# Side-chain replacements in a minibinder against a DUF2294 protein

The target was a DUF2294 domain-containing protein from Kibdelosporangium, possibly a single domain of the full protein.

Target sequence: MLAPELTHGVLRGKGLLDPRTGLPGRELLIDRLGLALTRVKTHGTLVSLVLVPGDDETAVLLRETMREDHTVARYEPDLVAIVAEHPNGDARPIVERVRTVTGARTGWYTSDGTARVHEVLFRAEASLI

Starting binder, 72 residues: SNEELRRLADILKEMVKEAESIEAYEEIPGLFEEVFEKFKGEDGDLALELAREVFRLLRKARKEIEEREAAQ

Predicted structure:
């Protein structure tokens, strides 16, 4: 019964939220990405991971800018991560919006759910460099 | 093996520390990609954790270069 017990207050109490911003932390981001990969594989849709260098202000701005169904997380002290499911295409519309509002370099990777979580993370980070 | 993977990651970390240009450090992820592909099936979690350290160093080095150039 994990999903019904993972409200915002429970997530904070378990250390899954970044205490400075209230956004998901790294572990919760990875869990959300894994679930998204399973969903998109099952449904024949896509998921994109987008990585954005930035601080707490950048993370909060991105949460306010992105759709509610996108996960926005503090992935590393210097990285914000966005997980977005979409029916087709790739991450470019999201990347363009991120670059417009933040001015930051971005990395991304789009998967049909056949990639493992660690591969998606690696590819997105490599893309950022 | 885990020992081989750690040794290769250490080499890449040293290459990052020695990189002095944007072009030099932009080549390092491609080298690590071969390491990652070799180990992702058996030691994927370890490979990711070591790559995370390399990527952190690369982002720091990139930011330092960009700050130096902006100050000129």
């Amino acid at each position: 019964m994990l999903a019904p017990e993972l409200t915002h207050g429970v997530l904070r109490g378990k250390g899954l939220l970044d205490p400075r911003t209230g956004l998901p932390g790294r572990e919760l981001l990875i869990d959300r990405l894994g679930l998204a990969l399973t969903r998109v594989k099952t449904h024949g849709t896509l998921v994109s991971l987008v990585l954005v260098p930035g601080d707490d202000e950048t993370a909060v701005l991105l949460r306010e800018t992105m759709r509610e169904d996108h996960t926005v997380a503090r992935y590393e002290p210097d990285l914000v991560a966005i997980v977005a499911e979409h029916p087709n295409g790739d991450a470019r519309p999201i990347v363009e919006r991120v670059r417009t509002v933040t001015g930051a370099r971005t990395g991304w990777y789009t998967s049909d759910g056949t990639a493992r979580v660690h591969e998606v993370l690696f590819r997105a980070e490599a893309s950022l460099i | 093996s885990n020992e081989e993977l750690r040794r290769l990651a250490d080499i890449l970390k040293e290459m990052v520390k020695e990189a002095e240009s944007i072009e030099a450090y932009e080549e390092i992820p491609g080298l690590f990609e071969e390491v990652f592909e070799k180990f992702k099936g058996e030691d994927g979690d370890l490979a990711l954790e070591l790559a995370r350290e390399v990527f952190r160093l690369l982002r720091k080095a990139r930011k330092e270069i960009e700050e130096r150039e902006a100050a000129q």

The site centered on the target's C-terminal helix and tail, where Leu121, Phe122, Ala126 and Ile129 offered nonpolar surface. Charged target residues lay around them, including Arg26, Glu76, Asp78, Arg105, Glu119, Arg123 and Glu125. The binder faced this surface with its second and third helices.

All structures and effects on binding were computed, so they are plausible estimates rather than measurements. Each step was made on the working design, meaning the best variant up to that point, and compared with it.

## Charged and aromatic positions along both helices

Step 1 made the replacement E33V in helix 2, and the variant was predicted to bind about as well as the working design. Binder Glu33 had rested against target Phe122 and formed a salt bridge with target Arg123. Valine kept only the Phe122 contact, suggesting that the ion pair was dispensable. The starting sequence remained the working design.

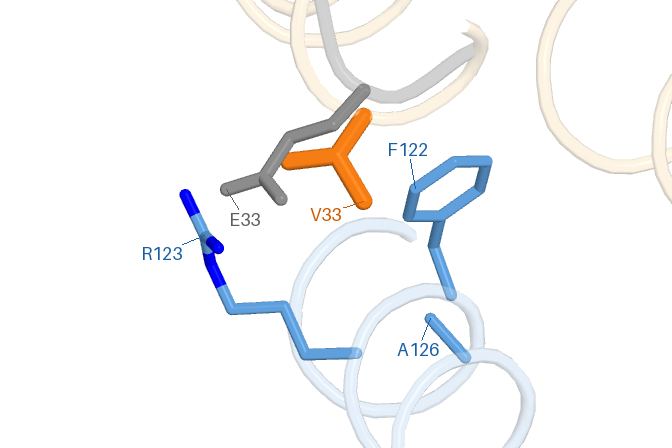
E33V beside target Phe122, Arg123 and Ala126, with the old side chain in gray, the new one in orange and target residues in blue. Dashes in these pictures mark polar contacts in a single prediction; a bond that most other predictions lack is treated as absent in the text.

In step 2, E66Y in helix 3 was indistinguishable from the working design in predicted binding and was not kept. Binder Glu66 had only grazed target Arg105, and tyrosine found no consistent partner. Binder Arg62 also lost its packing against Arg105, at no evident cost.

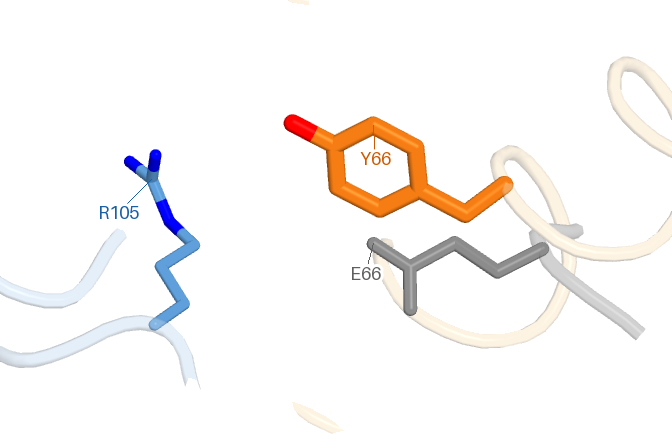
E66Y near target Arg105.

Step 3 combined E37W, R52Y and R59W, and the prediction indicated little change in affinity. In helix 2, Trp37 lay against target Phe122 and Arg123, giving up a salt bridge to Arg123 but removing a negative charge near target Glu119. In helix 3, Tyr52 exchanged a salt bridge to target Glu76 and a like-charge approach to target Arg26 for hydrogen bonds to both, and also touched target Tyr75. Binder Trp59 traded salt bridges with target Asp78 and Glu125 for packing that extended from Leu79 to Pro53 and Leu128.

Elsewhere, binder Phe32 and Phe55 gained contacts while Glu33 and Phe36 lost some. Gains and losses may have canceled, but the replacements were not tested separately, and none was kept.

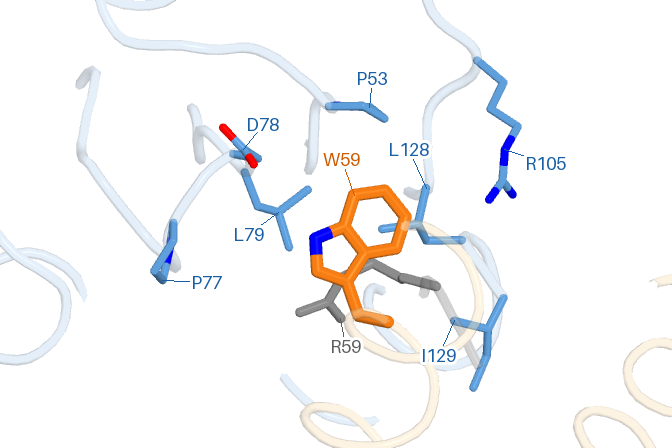
R59W among target Pro53, Asp78, Leu79 and Leu128.

For step 4, modeling suggested that with F32Y in helix 2 the binder retained its affinity. Either ring lay against target Phe122, and the added hydroxyl gained no hydrogen bond to the target. Binder Arg62 again lost its packing with target Arg105. The working design kept Phe32.

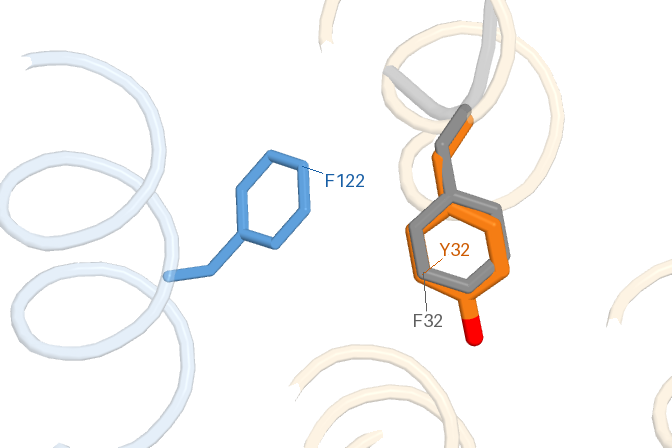
F32Y beside target Phe122.

With Y25E in helix 2, step 5, computed binding came out about equal to that of the working design. Tyrosine and glutamate each merely brushed target Ile129, so little direct contact was at stake, although binder Arg62 no longer leaned on target Arg105. The replacement was set aside.

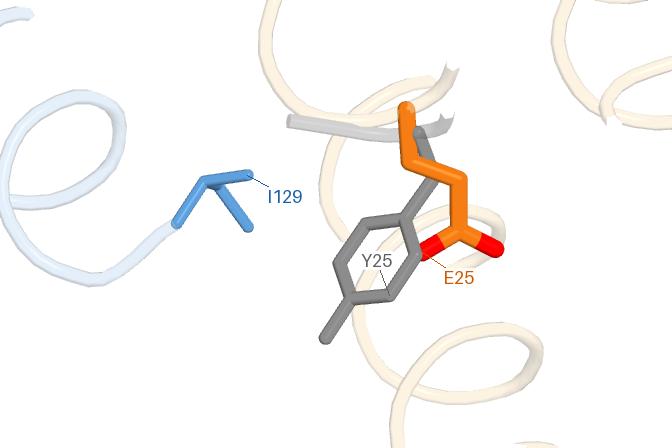
Y25E near target Ile129.

Once E37K was introduced in step 6, the binder was expected to hold the target as before. Binder Glu37 had been attracted to target Arg123 while sitting near the like-charged target Glu119, whereas lysine made no lasting contact. Binder Phe36 and Lys40 also lost their interactions with Glu119. This charged cluster appeared to contribute little on balance, and Glu37 stayed.

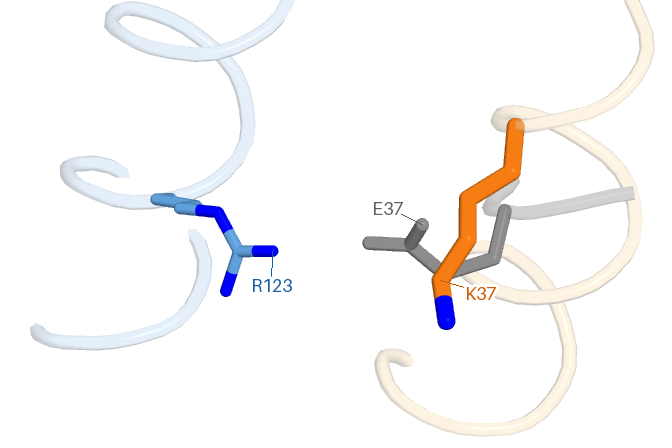
E37K near target Arg123.

Relative to the working design, E49L in helix 3, step 7, was predicted to bind about the same. The salt bridge from binder Glu49 to target Arg26 disappeared, leucine did not engage the target, and binder Phe36 lost contact with target Glu119. Exposed ion pairs often add little because water competes for both charges, which may have applied here. The replacement was not kept.

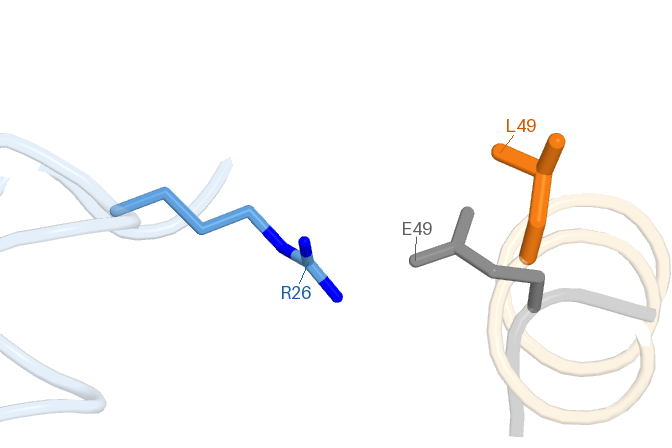
E49L near target Arg26.

## Around the target's C-terminal helix and tail

In step 8, R59I in helix 3 gave far looser predicted binding than the working design and was rejected. Binder Arg59 had bridged target Asp78 and Glu125 while lying against Leu79. The isoleucine variant could not be placed reliably on the target. Its short, neutral side chain presumably supplied neither the charge pairing of arginine nor the broad packing of tryptophan, which had been tolerated alongside other replacements in step 3.

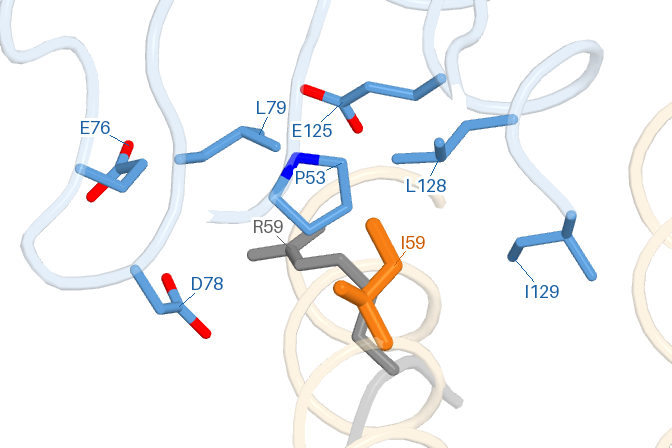
R59I among target Asp78, Leu79, Glu125 and Leu128.

Step 9 tested Y25L in helix 2, and the prediction indicated a large affinity gain. Leucine, like tyrosine, only skimmed target Ile129, while binder Phe36 lost its packing against target His118, Glu119 and Phe122. These contacts did not explain the result. Since glutamate had been neutral here, removing the ring was evidently insufficient, and leucine may have suited the binder's own helical packing. Y25L entered the working design.

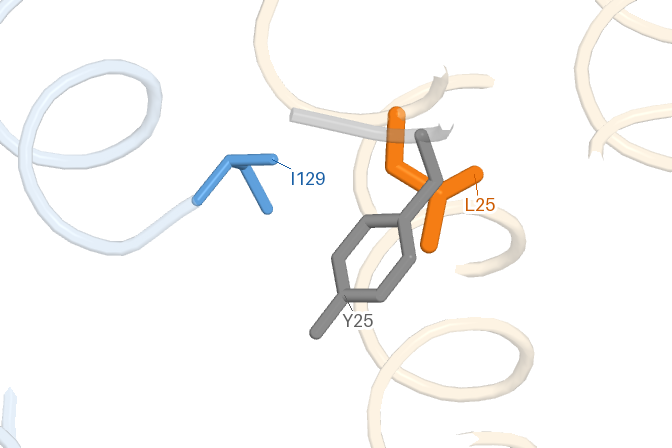
Y25L near target Ile129.

Modeling of step 10 suggested that, upon R62Y in helix 3, the binder lost affinity. In the working design, Arg62 lay against target Arg105 despite their like charges and donated a hydrogen bond to the backbone of target Ile129. Tyrosine packed and hydrogen-bonded with Arg105 but lacked the backbone bond, which may have mattered more than relieving the repulsion. Arg62 was retained.

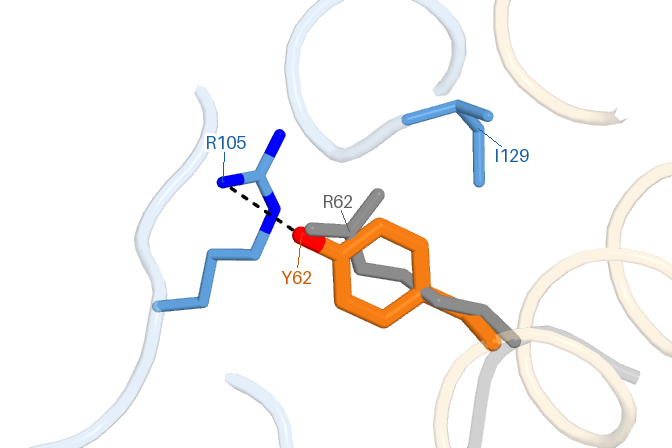
R62Y beside target Arg105 and Ile129.

With F55N in helix 3, step 11, computed binding came out far weaker than for the working design. Binder Phe55 had spanned target Phe122, Glu125, Ala126 and Ile129 at the center of the site. Asparagine reached only Glu125. Its hydrogen bond there, and a new contact between binder Glu26 and target Ile129, apparently could not make up for the lost nonpolar surface. The variant was dropped.

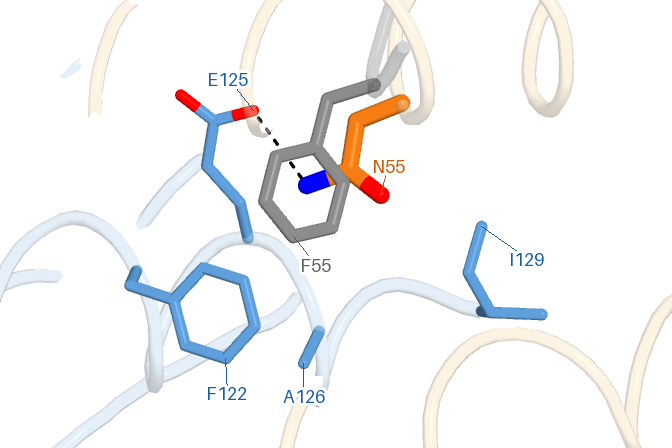
F55N facing target Phe122, Glu125, Ala126 and Ile129.

Once L58F was placed in helix 3 in step 12, the binder was expected to hold the target much more loosely. Both side chains touched target Ile129, but binder Pro29 now lost target Ala126, and binder Arg62 lost its backbone hydrogen bond. Binder Phe36 regained target Phe122, while binder Lys40 approached the like-charged target Arg123. The larger ring may have shifted how the binder sat on the target. Leu58 stayed.

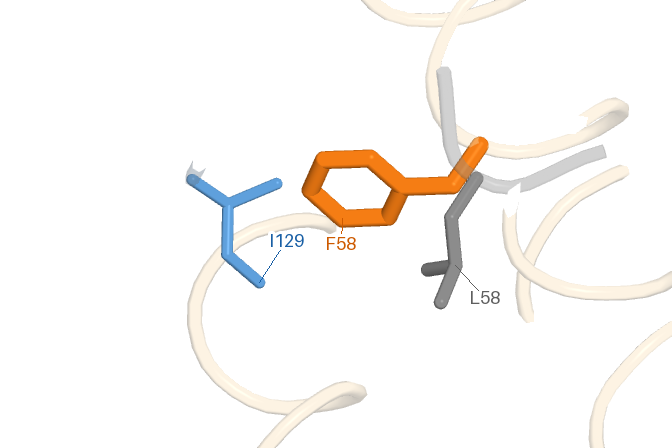
L58F beside target Ile129.

Relative to the working design, F55I in step 13 was predicted to bind far worse and was discarded. No dependable arrangement of the complex emerged. Hydrophobicity alone thus seemed insufficient at binder position 55, where a shorter, branched side chain probably could not cover the stretch from target Phe122 to Ile129.

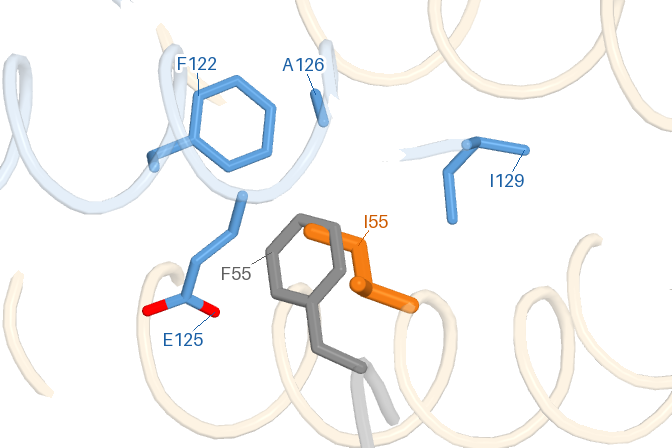
F55I facing target Phe122, Glu125, Ala126 and Ile129.

In step 14, F55K gave much looser predicted binding than the working design and was not kept. Lysine could in principle have paired with target Glu125, but the variant had no well-defined binding mode. A flexible, charged chain was presumably a poor substitute for a flat ring on this largely nonpolar patch.

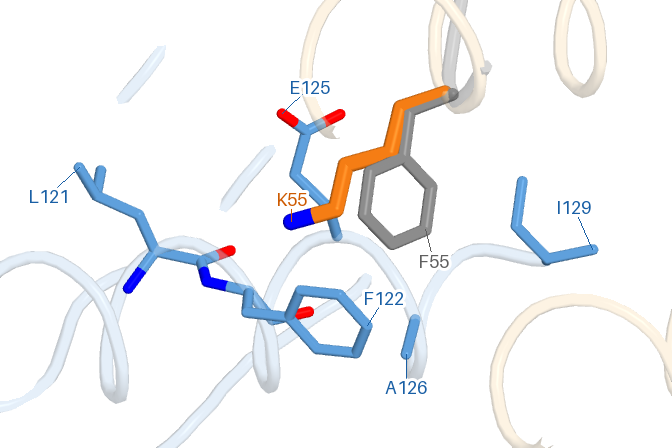
F55K, superposed on the earlier design's pose, with target Leu121, Phe122, Glu125, Ala126 and Ile129.

Step 15 tested F55Y, and the prediction indicated an affinity loss, though a smaller one than for the other replacements at this position. Tyrosine preserved the packing against target Phe122, Glu125, Ala126 and Ile129, consistent with a preference for a ring. The contacts left the loss unexplained, although partial burial of the hydroxyl was a possible cause. The working design kept Phe55.

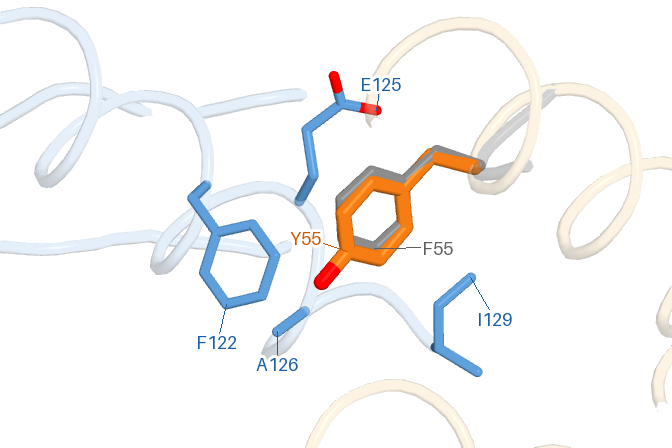
F55Y facing target Phe122, Glu125, Ala126 and Ile129.

For step 16, modeling suggested that with P29V in helix 2 the binder gained affinity. Valine met target Ala126 and Ile129, as proline had. Binder Phe36 recovered its contacts with target His118, Glu119 and Phe122, while binder Glu33 lost its salt bridge to target Arg123, and binder Leu48 and Ala51 eased away from target His118 and Phe122, respectively. Removing proline's backbone constraint may have let the helix settle differently. P29V joined Y25L in the working design.

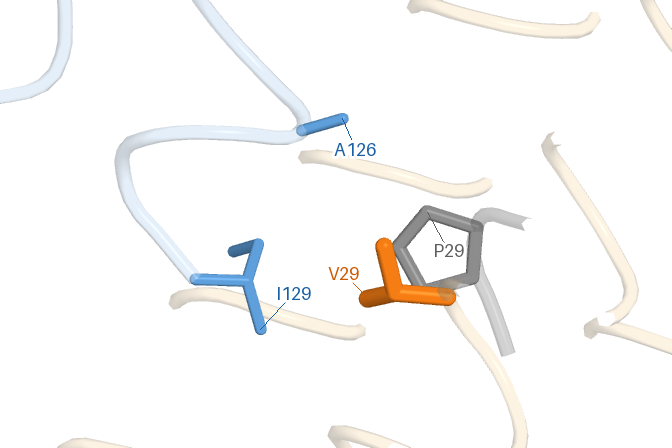
P29V beside target Ala126 and Ile129.

## The flanks of the central patch

Step 17 combined K40V in helix 2 with R59K and R62V in helix 3, and computed binding came out far weaker than for the working design. Binder Lys40 had made a backbone hydrogen bond with target Arg116, binder Arg59 had paired with target Asp78 and Glu125, and binder Arg62 had bonded to the target's Ile129 backbone. The variant's position on the target was too uncertain to assign new contacts. The result agreed with steps 8 and 10 but could not be attributed to any one replacement. None was carried forward.

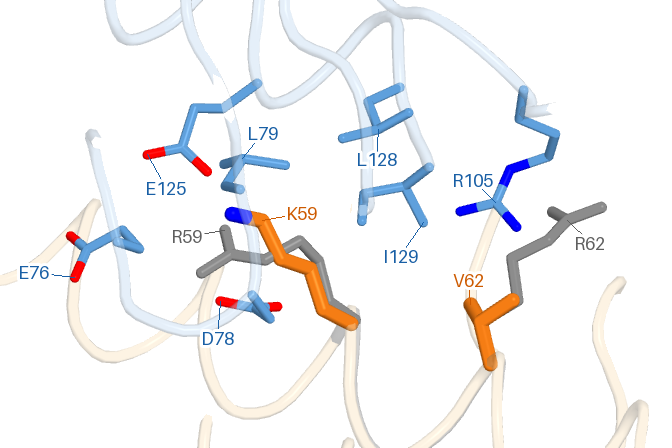
R59K and R62V, superposed on the earlier design's pose, with target Asp78, Arg105, Glu125 and Ile129.

Once G44P, L48Y and A51M were introduced together in helix 3 in step 18, the binder was expected to hold the target more tightly. Binder Leu48 had rested on target Leu121, and tyrosine extended this to target Ile30 and His118 while hydrogen-bonding to Tyr75. Binder Ala51 had scarcely reached target Phe122, whereas methionine lay against both Leu121 and Phe122. Binder position 44 remained at the fringe of target His118.

Binder Phe36 and Arg52 lost packing with target Glu119 and Glu76, respectively, and binder Lys40 moved away from target Arg123. Fuller packing around Leu121 plausibly helped, although no replacement could be credited alone. All three were kept.

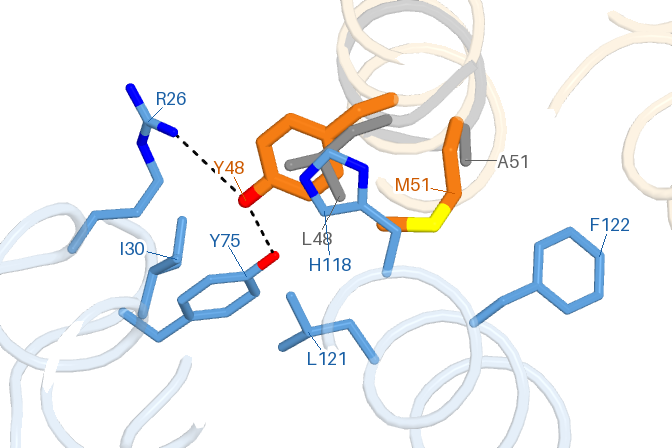
L48Y and A51M among target Ile30, Tyr75, His118, Leu121 and Phe122.

## The interface as a whole

The best design carried Y25L, P29V, G44P, L48Y and A51M. It was predicted to bind far better than the start, and its interface was modeled with confidence.

Final sequence: SNEELRRLADILKEMVKEAESIEALEEIVGLFEEVFEKFKGEDPDLAYELMREVFRLLRKARKEIEEREAAQ

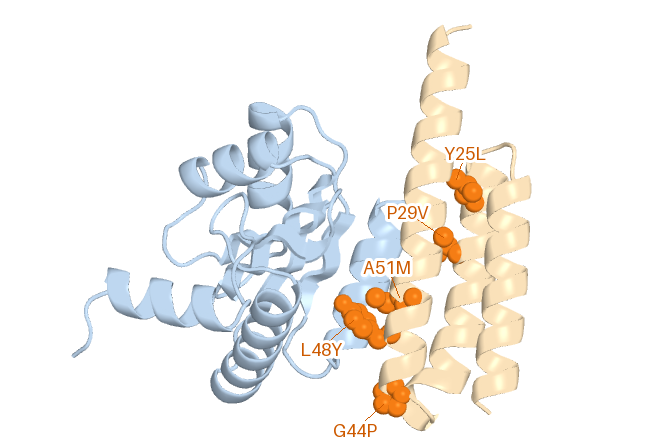
The final complex, with the target in pale blue, the binder in pale orange and side chains that differ from the start as orange spheres.

The predictions favored a nonpolar center on the binder, with phenylalanine at 55 across the target's C-terminal helix, leucine at 58 against target Ile129, and valine at 29 against target Ala126 and Ile129. Binder Phe32 and Phe36 accompanied these around target Phe122, with tyrosine also tolerated at 32. Leucine was preferred at binder position 25 despite little direct contact. On one flank, binder Tyr48 and Met51 covered target Leu121 and were favored as a set with Pro44. On the other, the predictions favored keeping binder Arg59 for target Asp78 and Glu125, and binder Arg62 for the target's terminal backbone.

Replacing the binder's glutamates at 33, 37, 49 or 66 made little predicted difference. The choices to avoid, according to the predictions, were isoleucine at 59, tyrosine at 62, a bulky ring at 58, and polar, charged or branched aliphatic side chains at 55, where even tyrosine fell short of phenylalanine.